The binder, an antibody Fv, covered a largely helical surface of the bacterial ribonuclease VapC, where a patch of aromatic and aliphatic side chains lay alongside two loops bearing prolines and charged residues.

Target sequence: MTAFVLDASVTAAWLLPDEASEHTRRLYALIRRDEVDPQAPNLWQWECANIIANGVRRGRIPTSSVEGLWSVLEAVRHRVELHELAPAQHKASLAVALDAGLSAYDAGYMWLARSLNLPLLTFDRRLSEAAPACGVRLLDIASL

Starting design: VH: QVQLQESGPGLVKPSETLSLTCTVSGFRVEDYNLHWVRQAPGKGLEWLGVIWQFNLTFYNTPFTSRLTISVDTSKNQFSLKLSSVTAADTAVYYCARSEKRYFSHWGQGTLVTVSS VL: EIVLTQSPDFQSVTPKEKVTITCRASQSVESYLHWYQQKPDQSPKLLIKHASTLVSGIPSRFSGSGSGTDFTLTINSLEAEDAATYYCQQGYQALTTFGQGTKLEIK

This is the structural model for those sequences.
Amino acid sequence: MTAFVLDASVTAAWLLPDEASEHTRRLYALIRRDEVDPQAPNLWQWECANIIANGVRRGRIPTSSVEGLWSVLEAVRHRVELHELAPAQHKASLAVALDAGLSAYDAGYMWLARSLNLPLLTFDRRLSEAAPACGVRLLDIASL
Amino acid sequence: QVQLQESGPGLVKPSETLSLTCTVSGFRVEDYNLHWVRQAPGKGLEWLGVIWQFNLTFYNTPFTSRLTISVDTSKNQFSLKLSSVTAADTAVYYCARSEKRYFSHWGQGTLVTVSS
Amino acid sequence: EIVLTQSPDFQSVTPKEKVTITCRASQSVESYLHWYQQKPDQSPKLLIKHASTLVSGIPSRFSGSGSGTDFTLTINSLEAEDAATYYCQQGYQALTTFGQGTKLEIK
Repeated sequence: MTAFVLDASVTAAWLLPDEASEHTRRLYALIRRDEVDPQAPNLWQWECANIIANGVRRGRIPTSSVEGLWSVLEAVRHRVELHELAPAQHKASLAVALDAGLSAYDAGYMWLARSLNLPLLTFDRRLSEAAPACGVRLLDIASL
Repeated sequence: QVQLQESGPGLVKPSETLSLTCTVSGFRVEDYNLHWVRQAPGKGLEWLGVIWQFNLTFYNTPFTSRLTISVDTSKNQFSLKLSSVTAADTAVYYCARSEKRYFSHWGQGTLVTVSS
Repeated sequence: EIVLTQSPDFQSVTPKEKVTITCRASQSVESYLHWYQQKPDQSPKLLIKHASTLVSGIPSRFSGSGSGTDFTLTINSLEAEDAATYYCQQGYQALTTFGQGTKLEIK
């Protein structure tokens, strides 16, 4: 069972209709069937909600679709292992942010991937470019 | 090679339901955003609606009460039903696939005439 | 709803001339503006995506420009086969819309 840290930029492909791909649909199905082991910081939940909210504000998501998209997210939410960071771990993730030139939010994903010794799955260029220097492997979604 | 082809009755009576099917090849219906667009004789293009992944649908405002778009993954098809038709619904109906919010591939179109 | 207004509605043109068609959006669509060609009794064909990106297989005499609210399709040295109706389409919103069309005829 492949384990990895799941960045919200990948989840965006489930919630934004024009960002879907064969690989992201396959990933969703694997998570629903418990065939992979996704991990994320608790922040991931907030980022998913914000993707929907911003999608509506920009007109990418019709208001009529919000309830259905929430159900899509809820169908997999309990299968993502969520991590709450203690104050010392938040400080450690701040050090990652400063060293890597990342936002505190992005650094939380990087810190978690390094801490768990798991690859990071992300579509965010800043994270993918910073990962090697942080000692974090990247997961290729096509390999799943 | 990607292909889309509309099929269905060419003549529909007023007040009845217009029903069309789009059969696709070269891709799976569940992997793309799929649309219906129509064109009344001598007029411009009118977007009707879309079906997205997870069977989510969105319809153009005038059609929200009359239009249903659905997918049949086992037949690799998606369909349109437009209820309570009038002569104003006479048009060429196209199915289309979108990529990144533009229509990359279109069916050939099928004329549906609403007449008693 | 974003209204796209094309100009002109109709133009009669001579082969080898440069043709310019405009599309104006009622609000910004950024670069999510696309152009289609439709010949009589045929389905529309995508020419230009994202305002200026020429689709593979489309002749280089076609080009697009603009962003925001004002867009232009240019045919540099018109050919007889380019007689068609041209449409712009915005994909900025989920509620996608088309311009009313511009018909080109060859003199």

All structures were models, and all effects on binding were computed from them rather than measured. Binder residues are marked HC (heavy chain) or LC (light chain), and numbering is sequential along each chain. In the starting model, the second HC hypervariable loop reached from target W14 and Y28 to P62, while the third LC loop met target R58, G59 and P62.

The first mutant carried HC D31->L, replacing an aspartate in the first HC loop that made a backbone hydrogen bond to target R25. With this change in place, the target was predicted to be engaged better than by the starting design. The leucine lay against target E22 and R25, and HC Q53 gained contact with target A20. The nonpolar stems of these charged side chains probably suited an aliphatic partner. This mutant became the current lead.

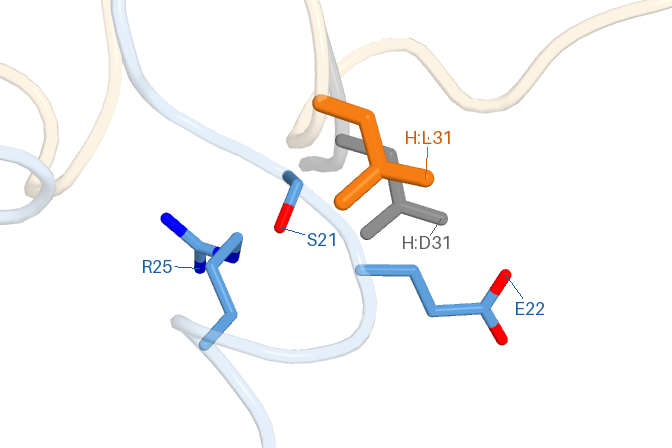
HC D31->L beside target S21, E22 and R25, with the old side chain gray, the new one orange and target residues blue. Here and below, any dashes link polar atoms that lie close in one sampled model; the text follows the consensus of the predictions, so the two can differ.

The next mutant combined LC Y92->R and LC Q93->I. In the current lead, the tyrosine grazed target R58 and the glutamine rested on target G59. The predicted effect of the pair was improved target engagement. The new side chains made much the same contacts, leaving the gain unexplained, although isoleucine may have covered the glycine more favorably. Both changes were carried forward.

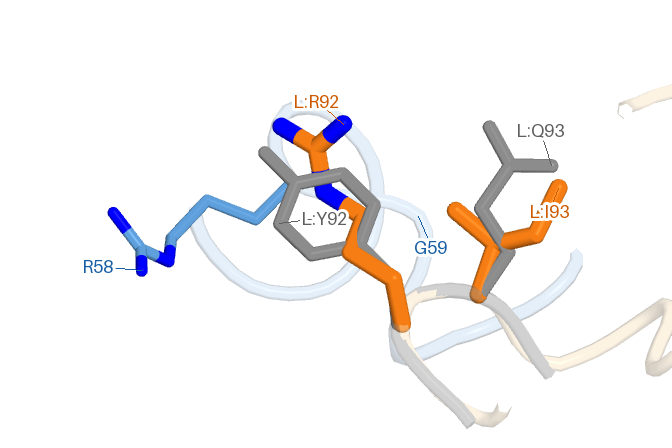
LC Y92->R and LC Q93->I beside target R58 and G59.

HC F58->L replaced a ring that lay against target P62. Calculations indicated that the change strongly disfavored complex formation relative to the current lead. Leucine still reached the proline, but LC A94 lost its contact with it. Aromatic faces pair well with proline, and the ring may also have positioned this target loop against the light chain.

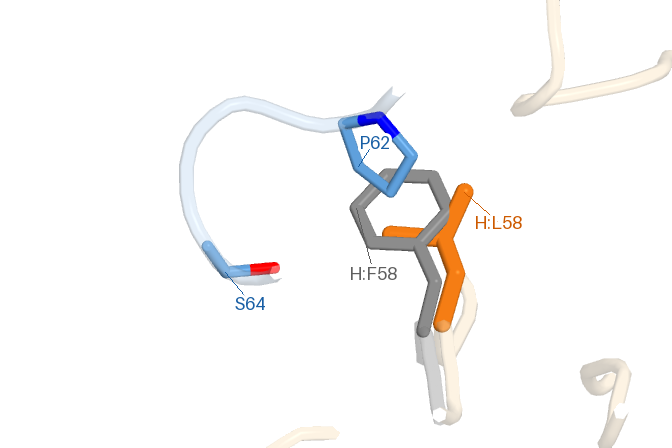
HC F58->L beside target P62 and S64.

HC L56->F was paired with LC R92->K. The leucine sat on target G68 and L69, and the arginine brushed target R58. With both changes, predicted engagement was worse than for the current lead. The phenylalanine additionally reached target V72, while the lysine skimmed target R58 and G59. The larger ring may have fitted poorly against the helix, but neither change was tested alone.

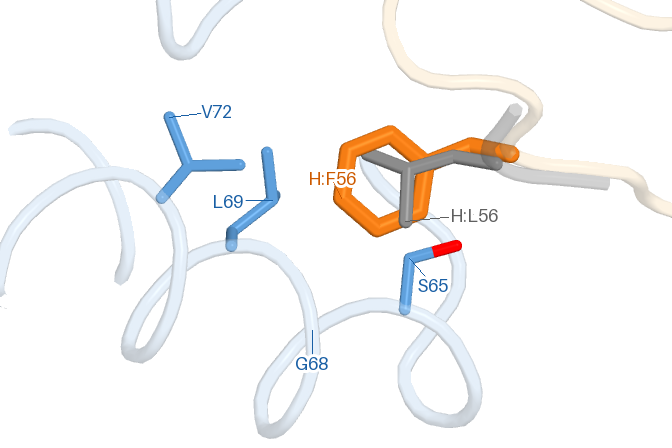
HC L56->F beside target S65, G68, L69 and V72.

HC R28->K, at a position without stable target contact, was combined with HC F58->I, at the ring covering target P62. The computed effect was a large reduction in engagement relative to the current lead. The complex could not be modelled reliably. Loss of the ring was the likelier cause, given the leucine result, although the changes were not separated.

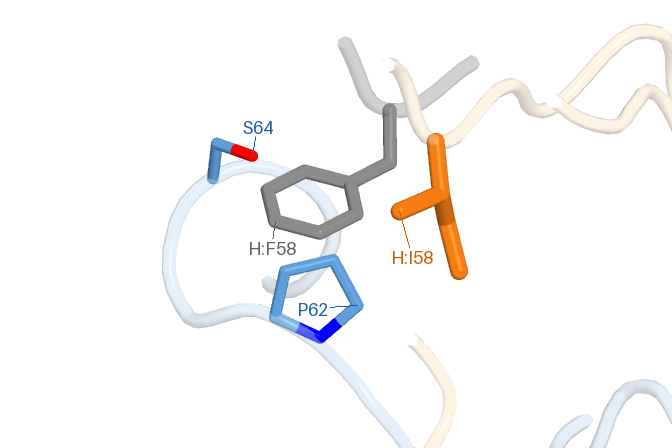
HC F58->I beside target P62 and S64.

HC Q53->Y replaced a glutamine that hydrogen-bonded to the backbone of target A13 and W14. According to the calculations, complex formation was much less favorable than with the current lead. No dependable binding geometry emerged. A bulky, rigid tyrosine presumably could not present a polar group to the backbone as the slender amide had.

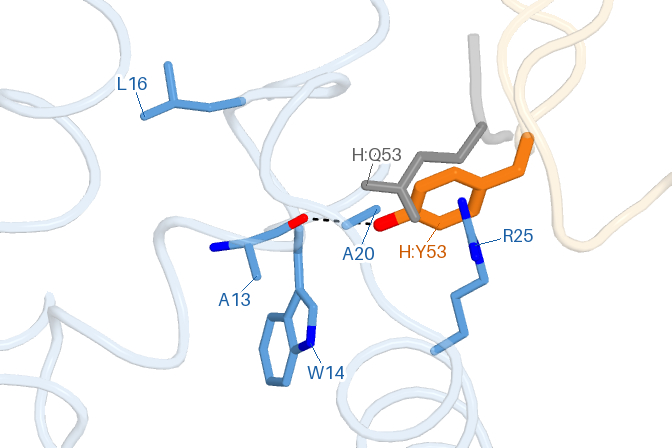
HC Q53->Y beside target A13, W14, L16, A20 and R25.

HC F54->M altered a residue nestled among target W14, R25, Y28 and V72. With methionine there, the target was predicted to be engaged far less well than by the current lead. The binder's placement was uncertain. Although hydrophobic, a flexible methionine probably could not reproduce the fit of a flat ring in this partly aromatic pocket.

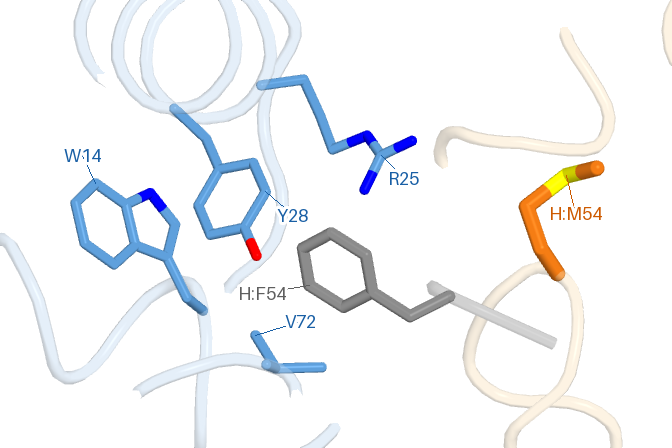
HC F54->M, laid onto the earlier design's pose, with target W14, R25, Y28 and V72.

HC F54->Y added a hydroxyl to the ring in that same pocket. Its predicted effect was a sharp drop in engagement relative to the current lead. Again the models gave no trustworthy arrangement. Aromatic character alone appeared insufficient, perhaps because the hydroxyl lacked room or a hydrogen-bonding partner.

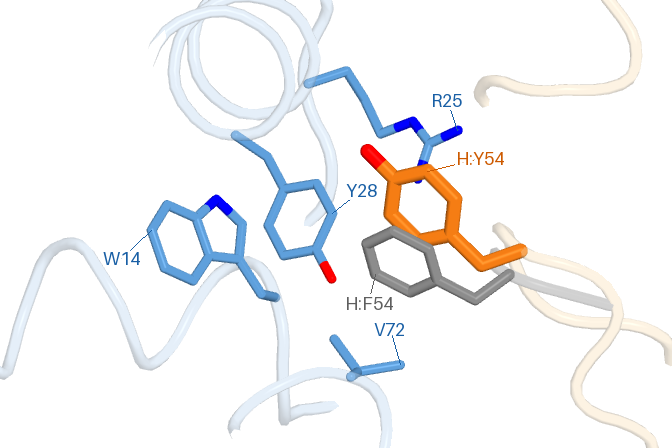
HC F54->Y, laid onto the earlier design's pose, with target W14, R25, Y28 and V72.

HC F54->M was then combined with HC K100->Q, changing the pocket residue together with a lysine in marginal contact with target D18. Calculations indicated that the pair disfavored complex formation compared with the current lead. Methionine held no consistent contact, and the new glutamine only grazed target D18. HC Q53 lost its hydrogen bond to target A13, while HC Y32 gained hydrogen bonds to target E22 and R25, suggesting a shifted fit. The penalty was smaller than for methionine alone, so removing the lysine may have compensated in part.

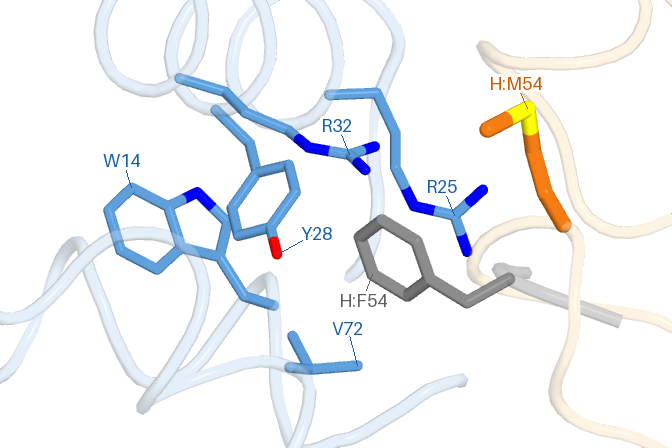
HC F54->M beside target W14, R25, Y28, R32 and V72.

LC R92->Y restored the starting residue where arginine lightly touched target R58. With tyrosine back, the target was predicted to be engaged about as well as by the current lead. Tyrosine made similarly faint contact, and HC Q53 gained contact with target R25. The earlier paired gain therefore probably came from LC Q93->I. The current lead kept LC R92.

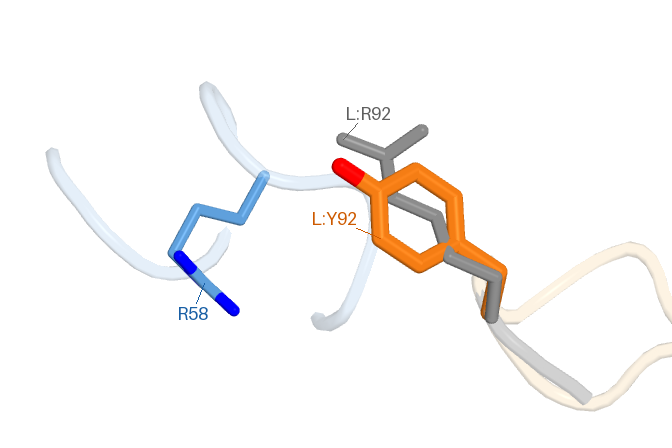
LC R92->Y beside target R58.

Another mutant joined HC L31->F with LC A94->V. The leucine lay across target S21, E22 and R25; the alanine touched target P62 and shared a main-chain hydrogen bond with target G59. The computed effect was reduced engagement relative to the current lead. Phenylalanine kept target E22 and R25 but lost S21, valine preserved the alanine's contacts, and HC R101 gained contact with target D18. Extra bulk at either position could have been responsible.

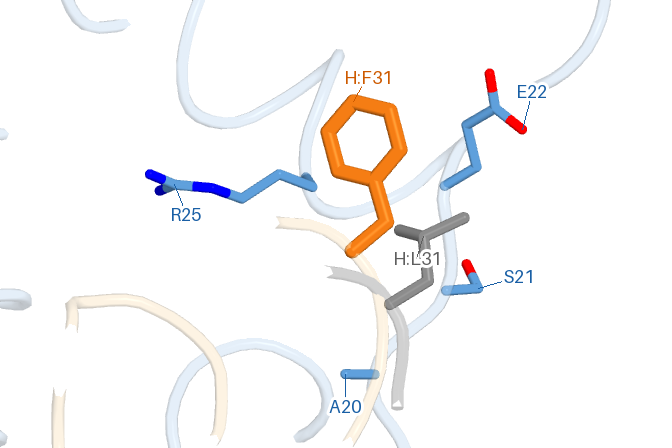
HC L31->F beside target A20, S21, E22 and R25.

LC E30->Y replaced a glutamate at the fringe of target R58. The calculations showed complex formation to be less favorable than with the current lead. Tyrosine found no lasting contact. The glutamate may have supplied an electrostatic attraction to the arginine, which would not require close packing.

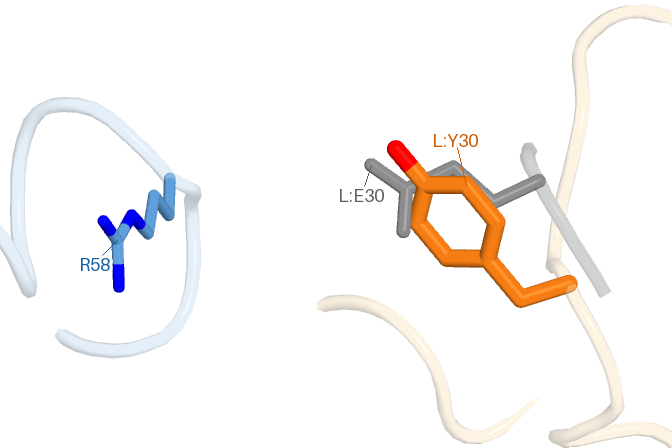
LC E30->Y beside target R58.

HC L31->D returned aspartate to the position spanning target S21, E22 and R25. With this reversion, predicted engagement was weaker than for the current lead. Aspartate formed a backbone hydrogen bond and a salt bridge with target R25, and HC R101 gained contact with target D18. An exposed ion pair competes with water and apparently offered less than the leucine's packing, in agreement with the first mutant.

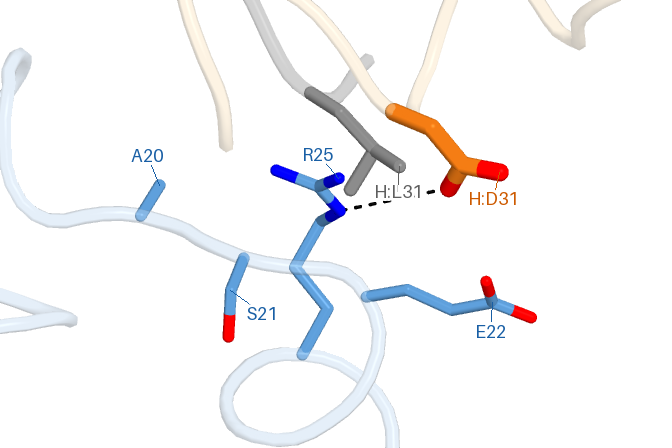
HC L31->D beside target A20, S21, E22 and R25.

HC K100->D reversed the charge of the lysine that just reached target D18. The predicted effect was improved engagement relative to the current lead, and the change was kept. Aspartate also made only slight contact with target D18, and HC W52 lost contact with target P17, so the contacts did not explain the gain. Possibly a less positive loop eased repulsion from target R60, which lay near HC R101. That would also fit the milder penalty seen when HC K100->Q accompanied HC F54->M.

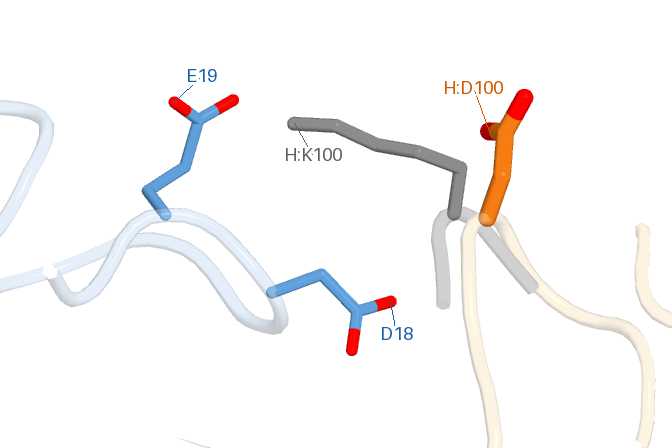
HC K100->D beside target D18 and E19.

This mutant was the best design overall, carrying HC D31->L, HC K100->D, LC Y92->R and LC Q93->I. It was predicted to bind far better than the starting design, and its interface was modelled with confidence.

Final design: VH: QVQLQESGPGLVKPSETLSLTCTVSGFRVELYNLHWVRQAPGKGLEWLGVIWQFNLTFYNTPFTSRLTISVDTSKNQFSLKLSSVTAADTAVYYCARSEDRYFSHWGQGTLVTVSS VL: EIVLTQSPDFQSVTPKEKVTITCRASQSVESYLHWYQQKPDQSPKLLIKHASTLVSGIPSRFSGSGSGTDFTLTINSLEAEDAATYYCQQGRIALTTFGQGTKLEIK

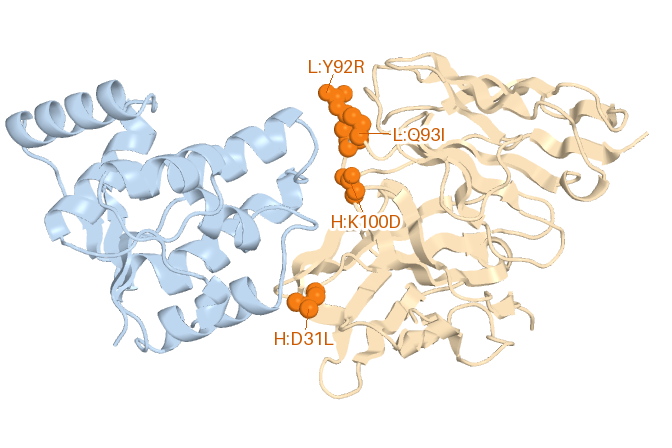
The final complex, with the target pale blue, the binder pale orange and side chains that differ from the start as orange spheres.

The predictions favored an interface carried by the second HC loop: phenylalanine at HC 54 among target W14, R25, Y28 and V72, glutamine at HC 53 bonded to the backbone of target A13, and phenylalanine at HC 58 beside HC W52 on target P62. Around this core they favored leucine at HC 31 over a salt-bridging aspartate, aspartate over lysine at HC 100, glutamate at LC 30 near target R58, and probably isoleucine at LC 93 against target G59. LC 92 accepted arginine or tyrosine. Larger residues at HC 31, HC 56 and LC 94 were disfavored, though only as members of paired changes. The predictions argued most strongly against aliphatic residues at HC 58, tyrosine at HC 53, and even conservative replacements at HC 54.